# Nanobody variants against a Bacillaceae sulfurtransferase

A glutamate sits on a helix of this Bacillaceae sulfurtransferase, a negative charge in a site otherwise rich in tyrosines and serines. The sulfurtransferase is our target, and the binder is a nanobody of 122 residues. Nothing here is measured: the structures and every shift in binding are computed predictions.

Target sequence: MFIYTVSAIGAGLLYMLYKRYVPVLGVPCREDFSDQLDSNDILLDIRDYNVASKNPINGSYSIPAAYLLRYMEEIPGKQVHIVASDRLEKNWAIRVLRKKGYRVIGYSLAGCGCQ

Starting nanobody: EVQLVESGGGLVQPGGSLTLSCAASGFTFRVHVMAWYRQAPGKKRELVAGISPVGRTDYMDSVKGRFTISRDNAKNSVYLQMNSLRAEDTAVYYCAATHFLFPEDDEDFYYWGQGTLVTVSS

A model of the two together, with the target as the first chain:
């Protein structure tokens, strides 16, 4: 067995797990976001369309996470509050948006909690 | 209460022009994709044109170069400029709104107007 190949695969898997579970710093969870958004802030729903259509969020703009990297310029503002299905979706979206110059001012997870 | 109110329909001769307007209220217009649909008698309702919140447009093939969709977020209004009208453009035209960037069909549009009739006849 080539020990360096096994170690490289293991490190890659650990990095993927790290990116899945480690919270992104500096973005607060806000379950009552409707009262705290400015009129120019974007409520961005990154859930899949089949989820979003069944439980629509008033005042939101829906771009599923899978499309976000390619179509980020379709967001009509630079300050966003994210609504996501889970922490993995949220963490990825925050990293991608920040890299492209968006300010993520908060997030919410659909359902009951910020964990 | 959400309302979409179309206006500007009427009778026009082939080769003529009309401008349709849609005034929106009761929802956050600036984050919605707006669209014009039309339905001719005995036919399925079809997408004519769409416009995203940032102004990106898309058109059905048969109207490209003849129709122009536009929006004015300050007036909560969307417009359809129809030029070089043909008999096959005769239909009831509907304004529709969604917050989805990529609606797959008309079921993804949540808000609908009552329609305005456009008749192209000599």
């Amino acid at each position: 067995m080539f020990i360096y190949t096994v170690s490289a695969i293991g490190a890659g898997l650990l990095y993927m797990l790290y990116k899945r579970y480690v919270p992104v710093l500096g973005v607060p969870c806000r379950e009552d976001f409707s009262d705290q958004l400015d009129s120019n802030d974007i409520l961005l729903d990154i859930r899949d369309y089949n989820v979003a259509s069944k439980n629509p969020i008033n005042g939101s703009y829906s771009i599923p996470a899978a499309y976000l990297l390619r179509y980020m310029e379709e967001i009509p503002g630079k300050q966003v509050h994210i609504v996501a299905s889970d922490r993995l979706e949220k963490n990825w979206a925050i990293r991608v948006l920040r890299k492209k110059g968006y300010r993520v001012i908060g997030y919410s997870l659909a359902g009951c909690g910020c964990q | 209460e959400v309302q979409l109110v179309e206006s500007g329909g009427g009778l026009v001769q082939p080769g003529g022009s009309l401008t349709l307007s849609c005034a929106a209220s009761g929802f956050t217009f600036r984050v919605h994709v707006m669209a014009w649909y039309r339905q001719a008698p005995g036919k399925k309702r079809e997408l004519v044109a769409g416009i995203s919140p940032v102004g990106r447009t898309d058109y059905m093939d048969s109207v490209k170069g003849r129709f122009t969709i536009s929006r004015d977020n300050a007036k909560n209004s969307v417009y359809l400029q129809m030029n070089s009208l043909r008999a096959e453009d005769t239909a009831v035209y509907y304004c529709a709104a969604t917050h989805f960037l990529f609606p797959e069909d008309d079921e993804d549009f949540y808000y609908w107007g009552q329609g305005t009739l456009v008749t192209v006849s000599s």

Residues are numbered sequentially along each chain, without an antibody numbering scheme. The glutamate is the target's Glu74. In the starting model, the nanobody's CDR2 loop lies against it, CDR1 reaches the target loop from Ser39 to Asp41, and CDR3 pairs with the backbone of a target strand at Ser62. Each step changes the parent sequence, meaning the best design so far, and is compared with it.

1. The binder's Phe100, in CDR3, rests against the target's Tyr49, Ala52, Ser53 and Ser62. Does F100M damage binding to the target? Prediction: It does; modelled binding suffers. The variant cannot be placed reliably on the target, so there are no new contacts to inspect. Hydrophobic character alone seems insufficient at this position, and the parent sequence stays.

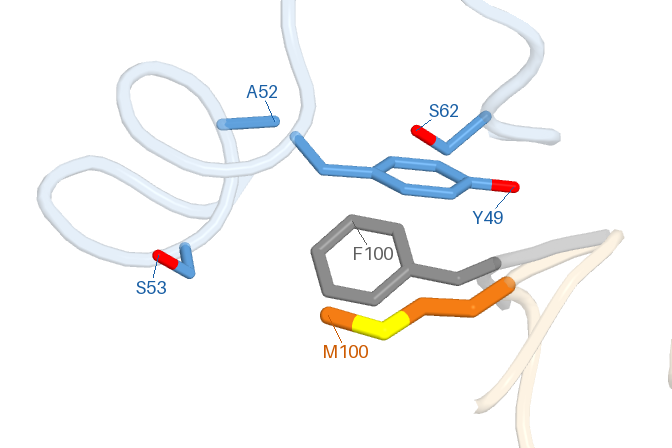
F100M beside the target's Tyr49, Ala52, Ser53 and Ser62, with the old side chain gray, the new one orange and target residues blue. Here and below, any dashes link polar atoms that lie close in one sampled model; the discussion ignores those that don't recur across predictions.

2. F100N replaces the same ring, next to the target's Tyr49, with a small polar amide. If this variant were built, would it beat the parent sequence at binding? Prediction: Probably not; it is expected to fall short. Again the arrangement of the complex is uncertain. Asparagine may be too short to lie along Tyr49, and Phe100 is kept.

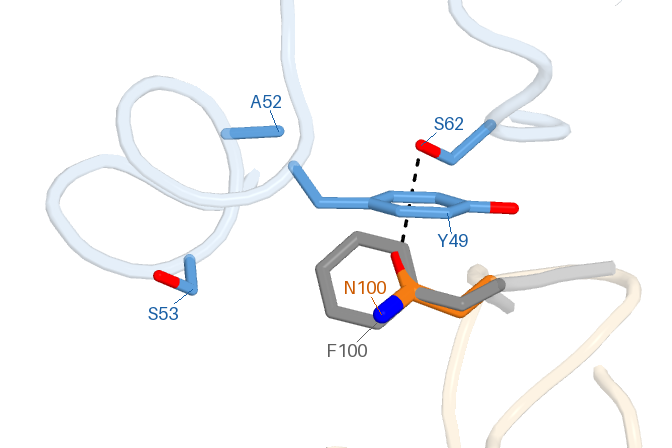
F100N with the target's Tyr49, Ala52, Ser53 and Ser62.

3. In CDR2, the binder's Arg56 leans on the target's Glu74 and forms a salt bridge with it. How does predicted affinity respond to R56N? Prediction: It holds about steady. Asn56 makes a hydrogen bond to Glu74, which suggests that a neutral donor can stand in for the charge pair here. With no clear gain, the change is not carried forward.

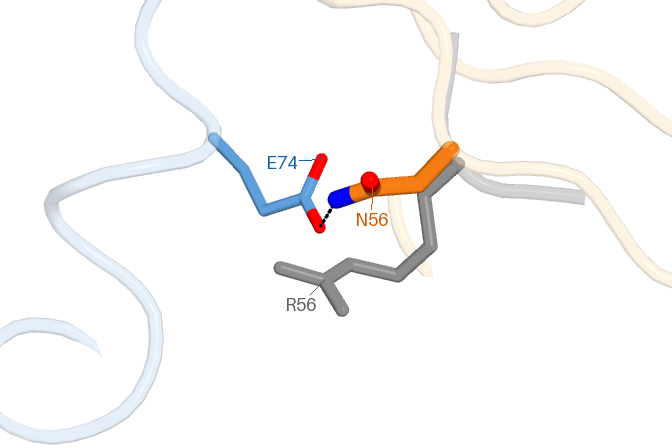
R56N next to the target's Glu74.

4. The binder's Phe102, in CDR3, lies against the target's helical residues Tyr67 and Tyr71. Does F102D harm binding? Prediction: It does; computed binding weakens. No dependable model of the complex emerges. A short, charged carboxylate is probably a poor partner for these aromatic rings because it is costly to take out of water. The change is dropped.

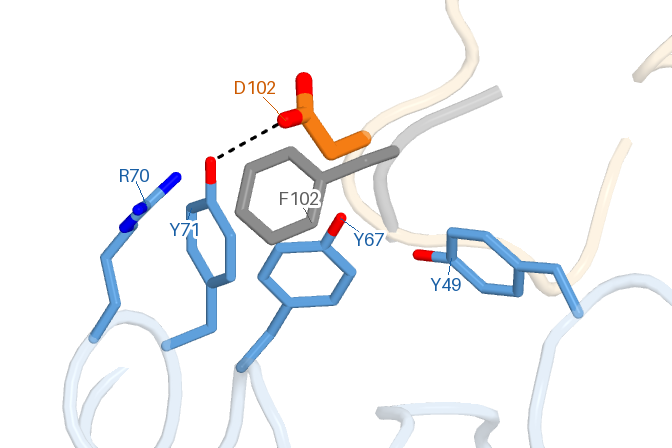
F102D among the target's Tyr49, Tyr67, Arg70 and Tyr71.

5. The binder's Val54, in CDR2, touches the target's Glu74 and Pro76, and V54I enlarges it by one carbon. Would this variant outdo the parent sequence? Prediction: Probably not; the two are expected to bind about equally. Ile54 touches the same residues, so the extra carbon appears to find little more to do. Val54 remains.

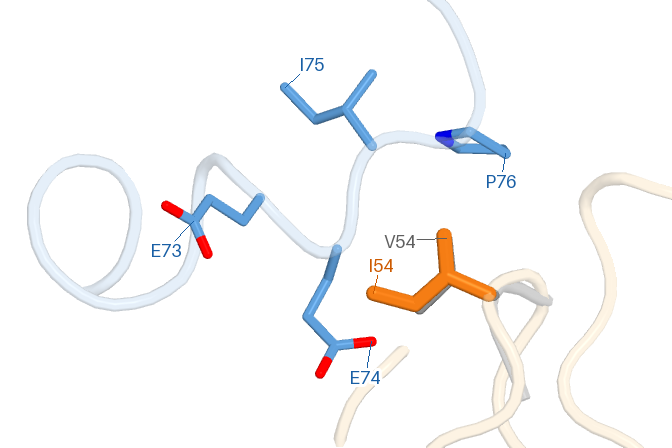
V54I beside the target's Glu73, Glu74, Ile75 and Pro76.

6. The binder's Leu101, in CDR3, nestles among the target's Tyr61, Ile63, Tyr71 and Glu74 while its backbone bonds to that of Ser62. F100T/L101E replaces both it and the ring beside the target's Tyr49. What happens to predicted affinity? Prediction: It falls. The variant has no well-defined position on the target. A glutamate near hydrophobic groups and the acidic Glu74 is plausibly unfavorable, but its effect cannot be separated from the threonine's. Neither change is kept.

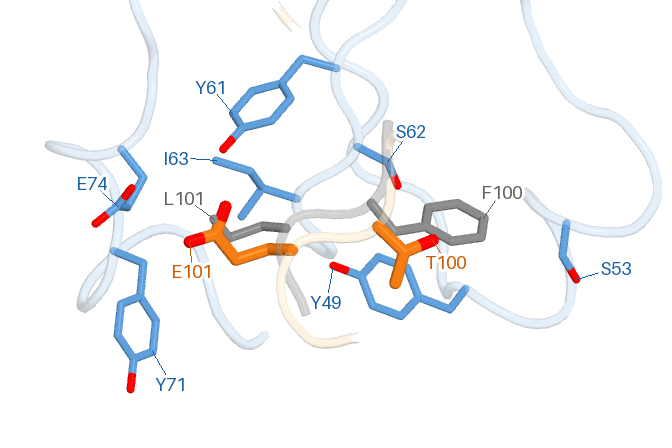
F100T/L101E laid onto the parent's pose, with the target's Tyr49, Tyr61, Ile63, Tyr71 and Glu74.

7. The binder's His99, in CDR3, touches the target's Ser60 and pairs backbone to backbone with Ser62. Does H99N damage binding? Prediction: It doesn't; modelled binding improves greatly. Asn99 keeps the Ser62 pairing and adds hydrogen bonds to the backbone and side chain of Ser60. Its compact amide seems to have the reach and geometry to bond where histidine only makes contact. This variant becomes the parent sequence.

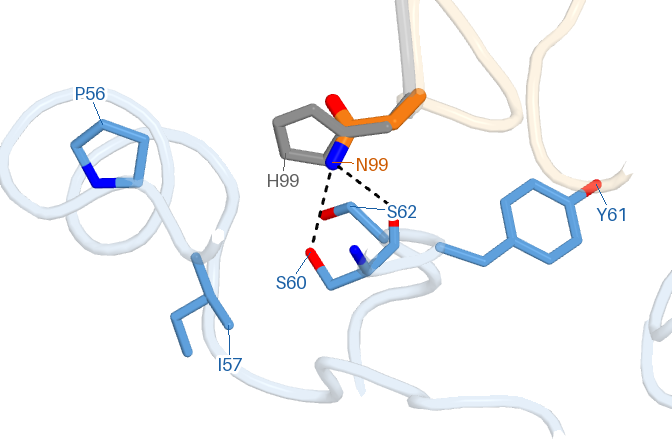
H99N with the target's Pro56, Ile57, Ser60, Tyr61 and Ser62.

8. R56Q puts a neutral amide in place of the binder's arginine that forms the salt bridge with the target's Glu74. Would this variant beat the new parent sequence? Prediction: Probably not; it is expected to fall far short. Its placement on the target is unreliable. Lost charge is an incomplete explanation, since asparagine is tolerated in step 3. Glutamine's extra length may misplace the amide, though the two steps also have different parents. Arg56 stays.

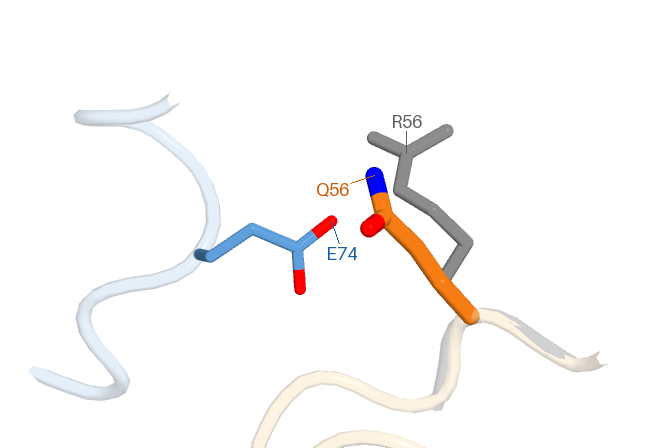
R56Q laid onto the parent's pose, next to the target's Glu74.

9. The binder's Phe100 now contacts the target's Tyr49, Ser53 and Ser62. How does F100I affect predicted affinity? Prediction: It falls sharply. Ile100 reaches only Tyr49, and the binder's Phe102 loses its contact with the target's Tyr67. A side chain that branches so close to the backbone may disturb the rest of CDR3. The change is set aside.

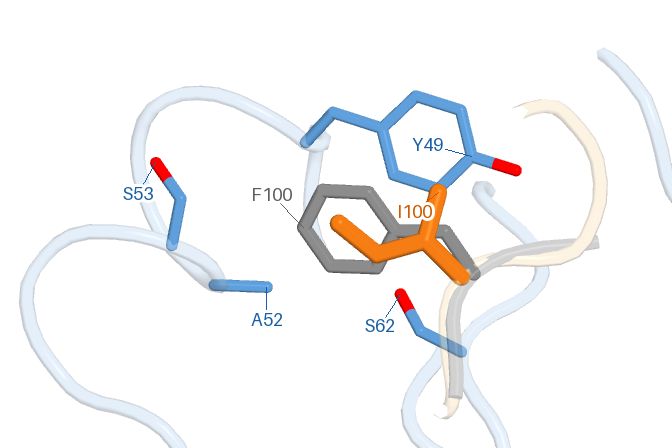
F100I with the target's Tyr49, Ala52, Ser53 and Ser62.

10. The binder's Pro53, in CDR2, sits against the target's Tyr61 and Pro76. Does P53S hurt binding? Prediction: It does; computed binding suffers. Ser53 only grazes Tyr61, and the nanobody shifts. Its Thr28 bonds to the target's Asn58, and its Thr28 and Val31 meet Gly59. Meanwhile, its Arg30 loses hydrogen bonds to the target's Ser39 and Asp41, and its Ser52 lets go of Glu74. Proline's rigid ring probably helps seat the binder, and it is retained.

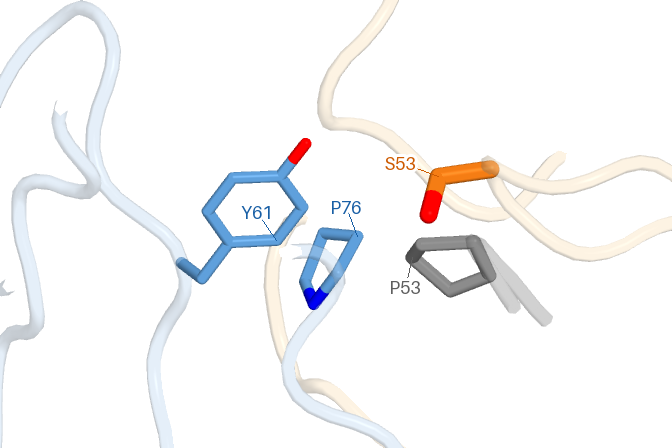
P53S beside the target's Tyr61 and Pro76.

11. In CDR1, the binder's Arg30 makes hydrogen bonds to the backbone of the target's Ser39 and Asp41. If R30A were built, would it bind better than the parent sequence? Prediction: Probably not; it is expected to be much weaker. Ala30 has no lasting contact with the target. The binder's Thr28 and Val31 pick up the target's Gly59, and its Phe102 picks up Ile63, but CDR2 loses contacts with Glu74 and Pro76. Arg30 appears to be a tether that also helps position the neighboring loop, and it stays.

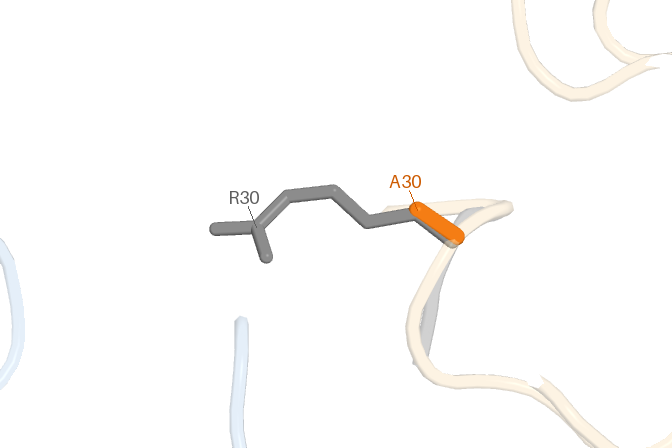
R30A with the old binder laid onto the new pose, where no target residue is close enough to be drawn.

12. P53R swaps the binder's compact ring, which lies against the target's Tyr61 and Pro76, for a long, charged side chain. What does this do to predicted affinity? Prediction: It drops steeply. No trustworthy arrangement of the complex results. Arginine may be too bulky for this spot, and like serine it gives up proline's restraint on the loop. The parent sequence is unchanged.

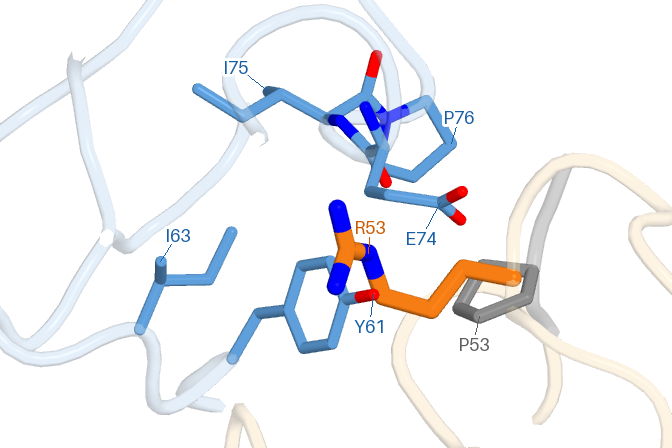
P53R laid onto the parent's pose, with the target's Tyr61, Ile63, Glu74, Ile75 and Pro76.

13. V54L places a longer hydrophobic side chain where the binder's Val54 meets the target's Glu74 and Pro76. Does it damage binding? Prediction: It does; modelled binding suffers badly. Leu54 touches the same residues, so the contacts do not explain the loss. One possibility is that the position prefers branching next to the backbone, which valine and isoleucine share. Val54 is kept.

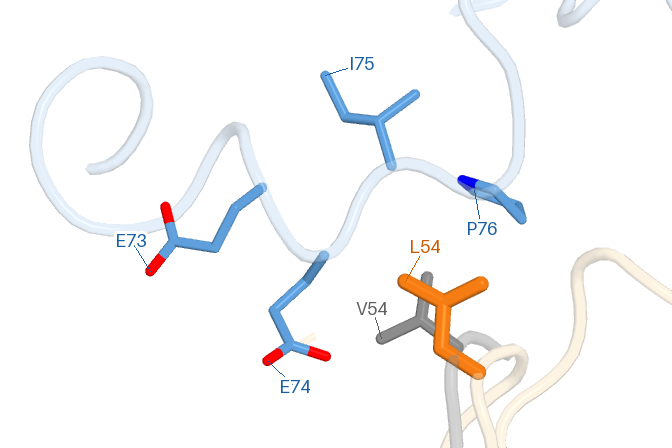
V54L beside the target's Glu73, Glu74, Ile75 and Pro76.

14. The binder's Asn99 bonds to the target's Ser60 and pairs with the backbone of Ser62. Would N99T, with another small polar side chain, beat the parent sequence? Prediction: Probably not; it is expected to trail far behind. The model cannot settle on a placement. Threonine's hydroxyl probably cannot reproduce the reach and bonding pattern of the amide, so polarity alone seems insufficient. Asn99 remains.

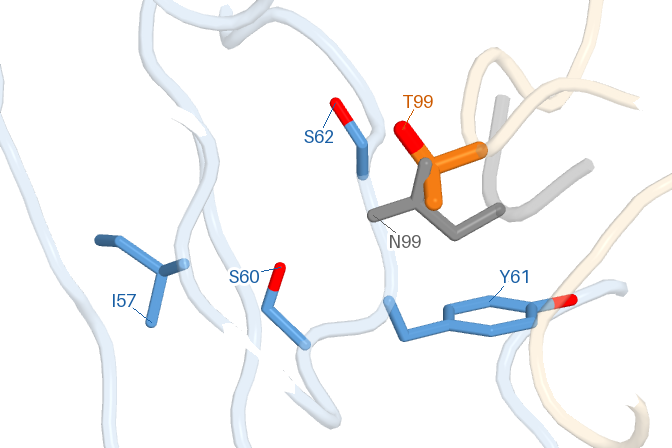
N99T with the target's Ile57, Ser60, Tyr61 and Ser62.

15. The binder's Arg30 holds the backbone of the target's Ser39 and Asp41. Its Leu101 touches the target's Tyr61, Ile63, Tyr71 and Glu74, with backbone bonds to Tyr49 and Ser62. How does predicted affinity respond to R30P/L101G? Prediction: It falls a long way. Pro30 merely brushes the target's Pro76, while Gly101 keeps the backbone bonds but none of the packing. Given step 11, losing Arg30 could be enough, though glycine may also loosen CDR3. Both changes are discarded.

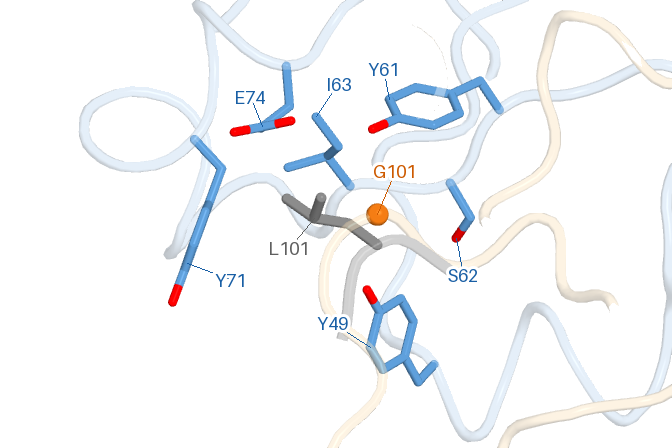
L101G among the target's Tyr49, Tyr61, Ser62, Ile63, Tyr71 and Glu74.

16. F100R/L101A puts arginine where the binder's Phe100 meets the target's Tyr49, Ser53 and Ser62, and trims the leucine that touches Tyr61, Ile63, Tyr71 and Glu74. Does the pair harm binding? Prediction: It doesn't; computed binding improves. Arg100 lies against Tyr49 alone. Ala101 still touches Tyr61 and Ile63 and keeps the backbone bonds to Tyr49 and Ser62. Arginine's flat, charged tip may suit a tyrosine ring, and a methyl group may be enough against the strand, but neither change can be credited separately. Both enter the parent sequence.

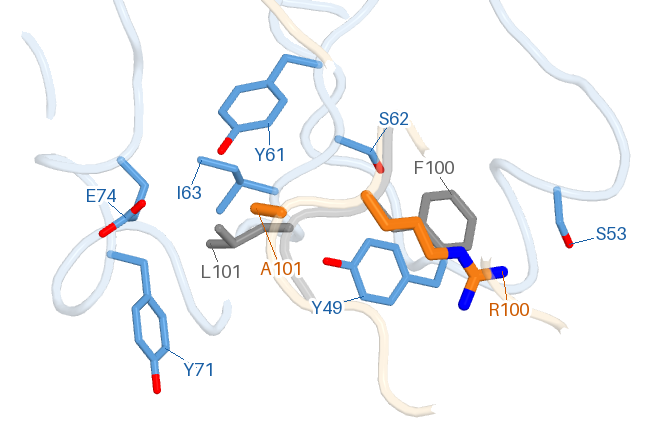
F100R/L101A with the target's Tyr49, Ser53, Tyr61, Ser62, Ile63, Tyr71 and Glu74.

17. In this parent, the binder's Phe102 touches the target's Tyr71 and Glu74, and its backbone bonds to Tyr49. If F102L were built, would it bind better? Prediction: Most likely, yes; it is expected to come out ahead. Leu102 keeps the backbone bond and rests against the target's Tyr67 and Tyr71. A smaller, more flexible hydrophobic group may fit these rings better in the altered loop. The change is carried forward.

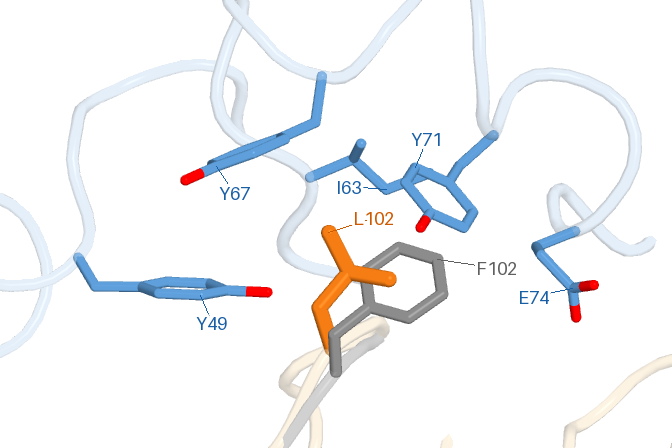
F102L among the target's Tyr49, Ile63, Tyr67, Tyr71 and Glu74.

18. The binder's Val31, in CDR1, touches the target's Tyr61. What effect does V31L have on predicted affinity? Prediction: It stays roughly level. Leu31 keeps Tyr61 and also reaches the target's Ile42 and Pro76. The contacts do not show why this wider reach brings no clear gain. Val31 is retained.

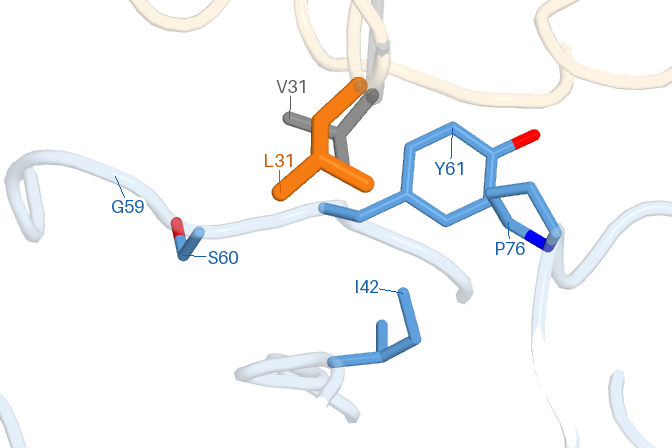
V31L with the target's Ile42, Gly59, Ser60, Tyr61 and Pro76.

The best design overall is the one from step 17. It carries H99N/F100R/L101A/F102L, all in CDR3, has a confidently modelled interface, and is predicted to bind far better than the starting nanobody.

Final nanobody: EVQLVESGGGLVQPGGSLTLSCAASGFTFRVHVMAWYRQAPGKKRELVAGISPVGRTDYMDSVKGRFTISRDNAKNSVYLQMNSLRAEDTAVYYCAATNRALPEDDEDFYYWGQGTLVTVSS

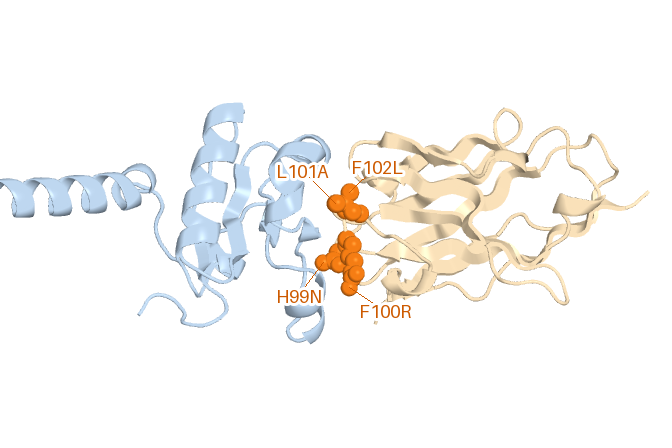
The whole final complex, with the target pale blue, the binder pale orange and the side chains that differ from the start as orange spheres.

For this target, the predictions favor a CDR3 that pairs with the backbone of the target's Ser62 through binder positions 99 and 101. Position 99 does best with asparagine, which bonds to the target's Ser60, and much less well with histidine or threonine. Arginine at 100 and alanine at 101 are favored as a pair, the first against the target's Tyr49 and the second against Tyr61 and Ile63. Position 102 prefers a hydrophobic group for the target's Tyr67 and Tyr71, with leucine ahead of phenylalanine alongside that pair.

In the other loops, the predictions favor keeping the binder's Arg30 for the target backbone at Ser39 and Asp41, and its Pro53 for Tyr61 and Pro76. Around the target's Glu74, where the binder's Ser52 supplies a hydrogen bond, they accept valine or isoleucine at 54 and arginine or asparagine at 56, although those alternatives are tested only in the starting sequence. Valine and leucine do about equally well at 31.

The predictions argue against alanine at binder position 30, serine or arginine at 53, leucine at 54, glutamine at 56, aspartate at 102, and methionine, asparagine or isoleucine at 100. Proline at 30, threonine at 100, and glutamate or glycine at 101 also look unpromising, though each appears only together with another change.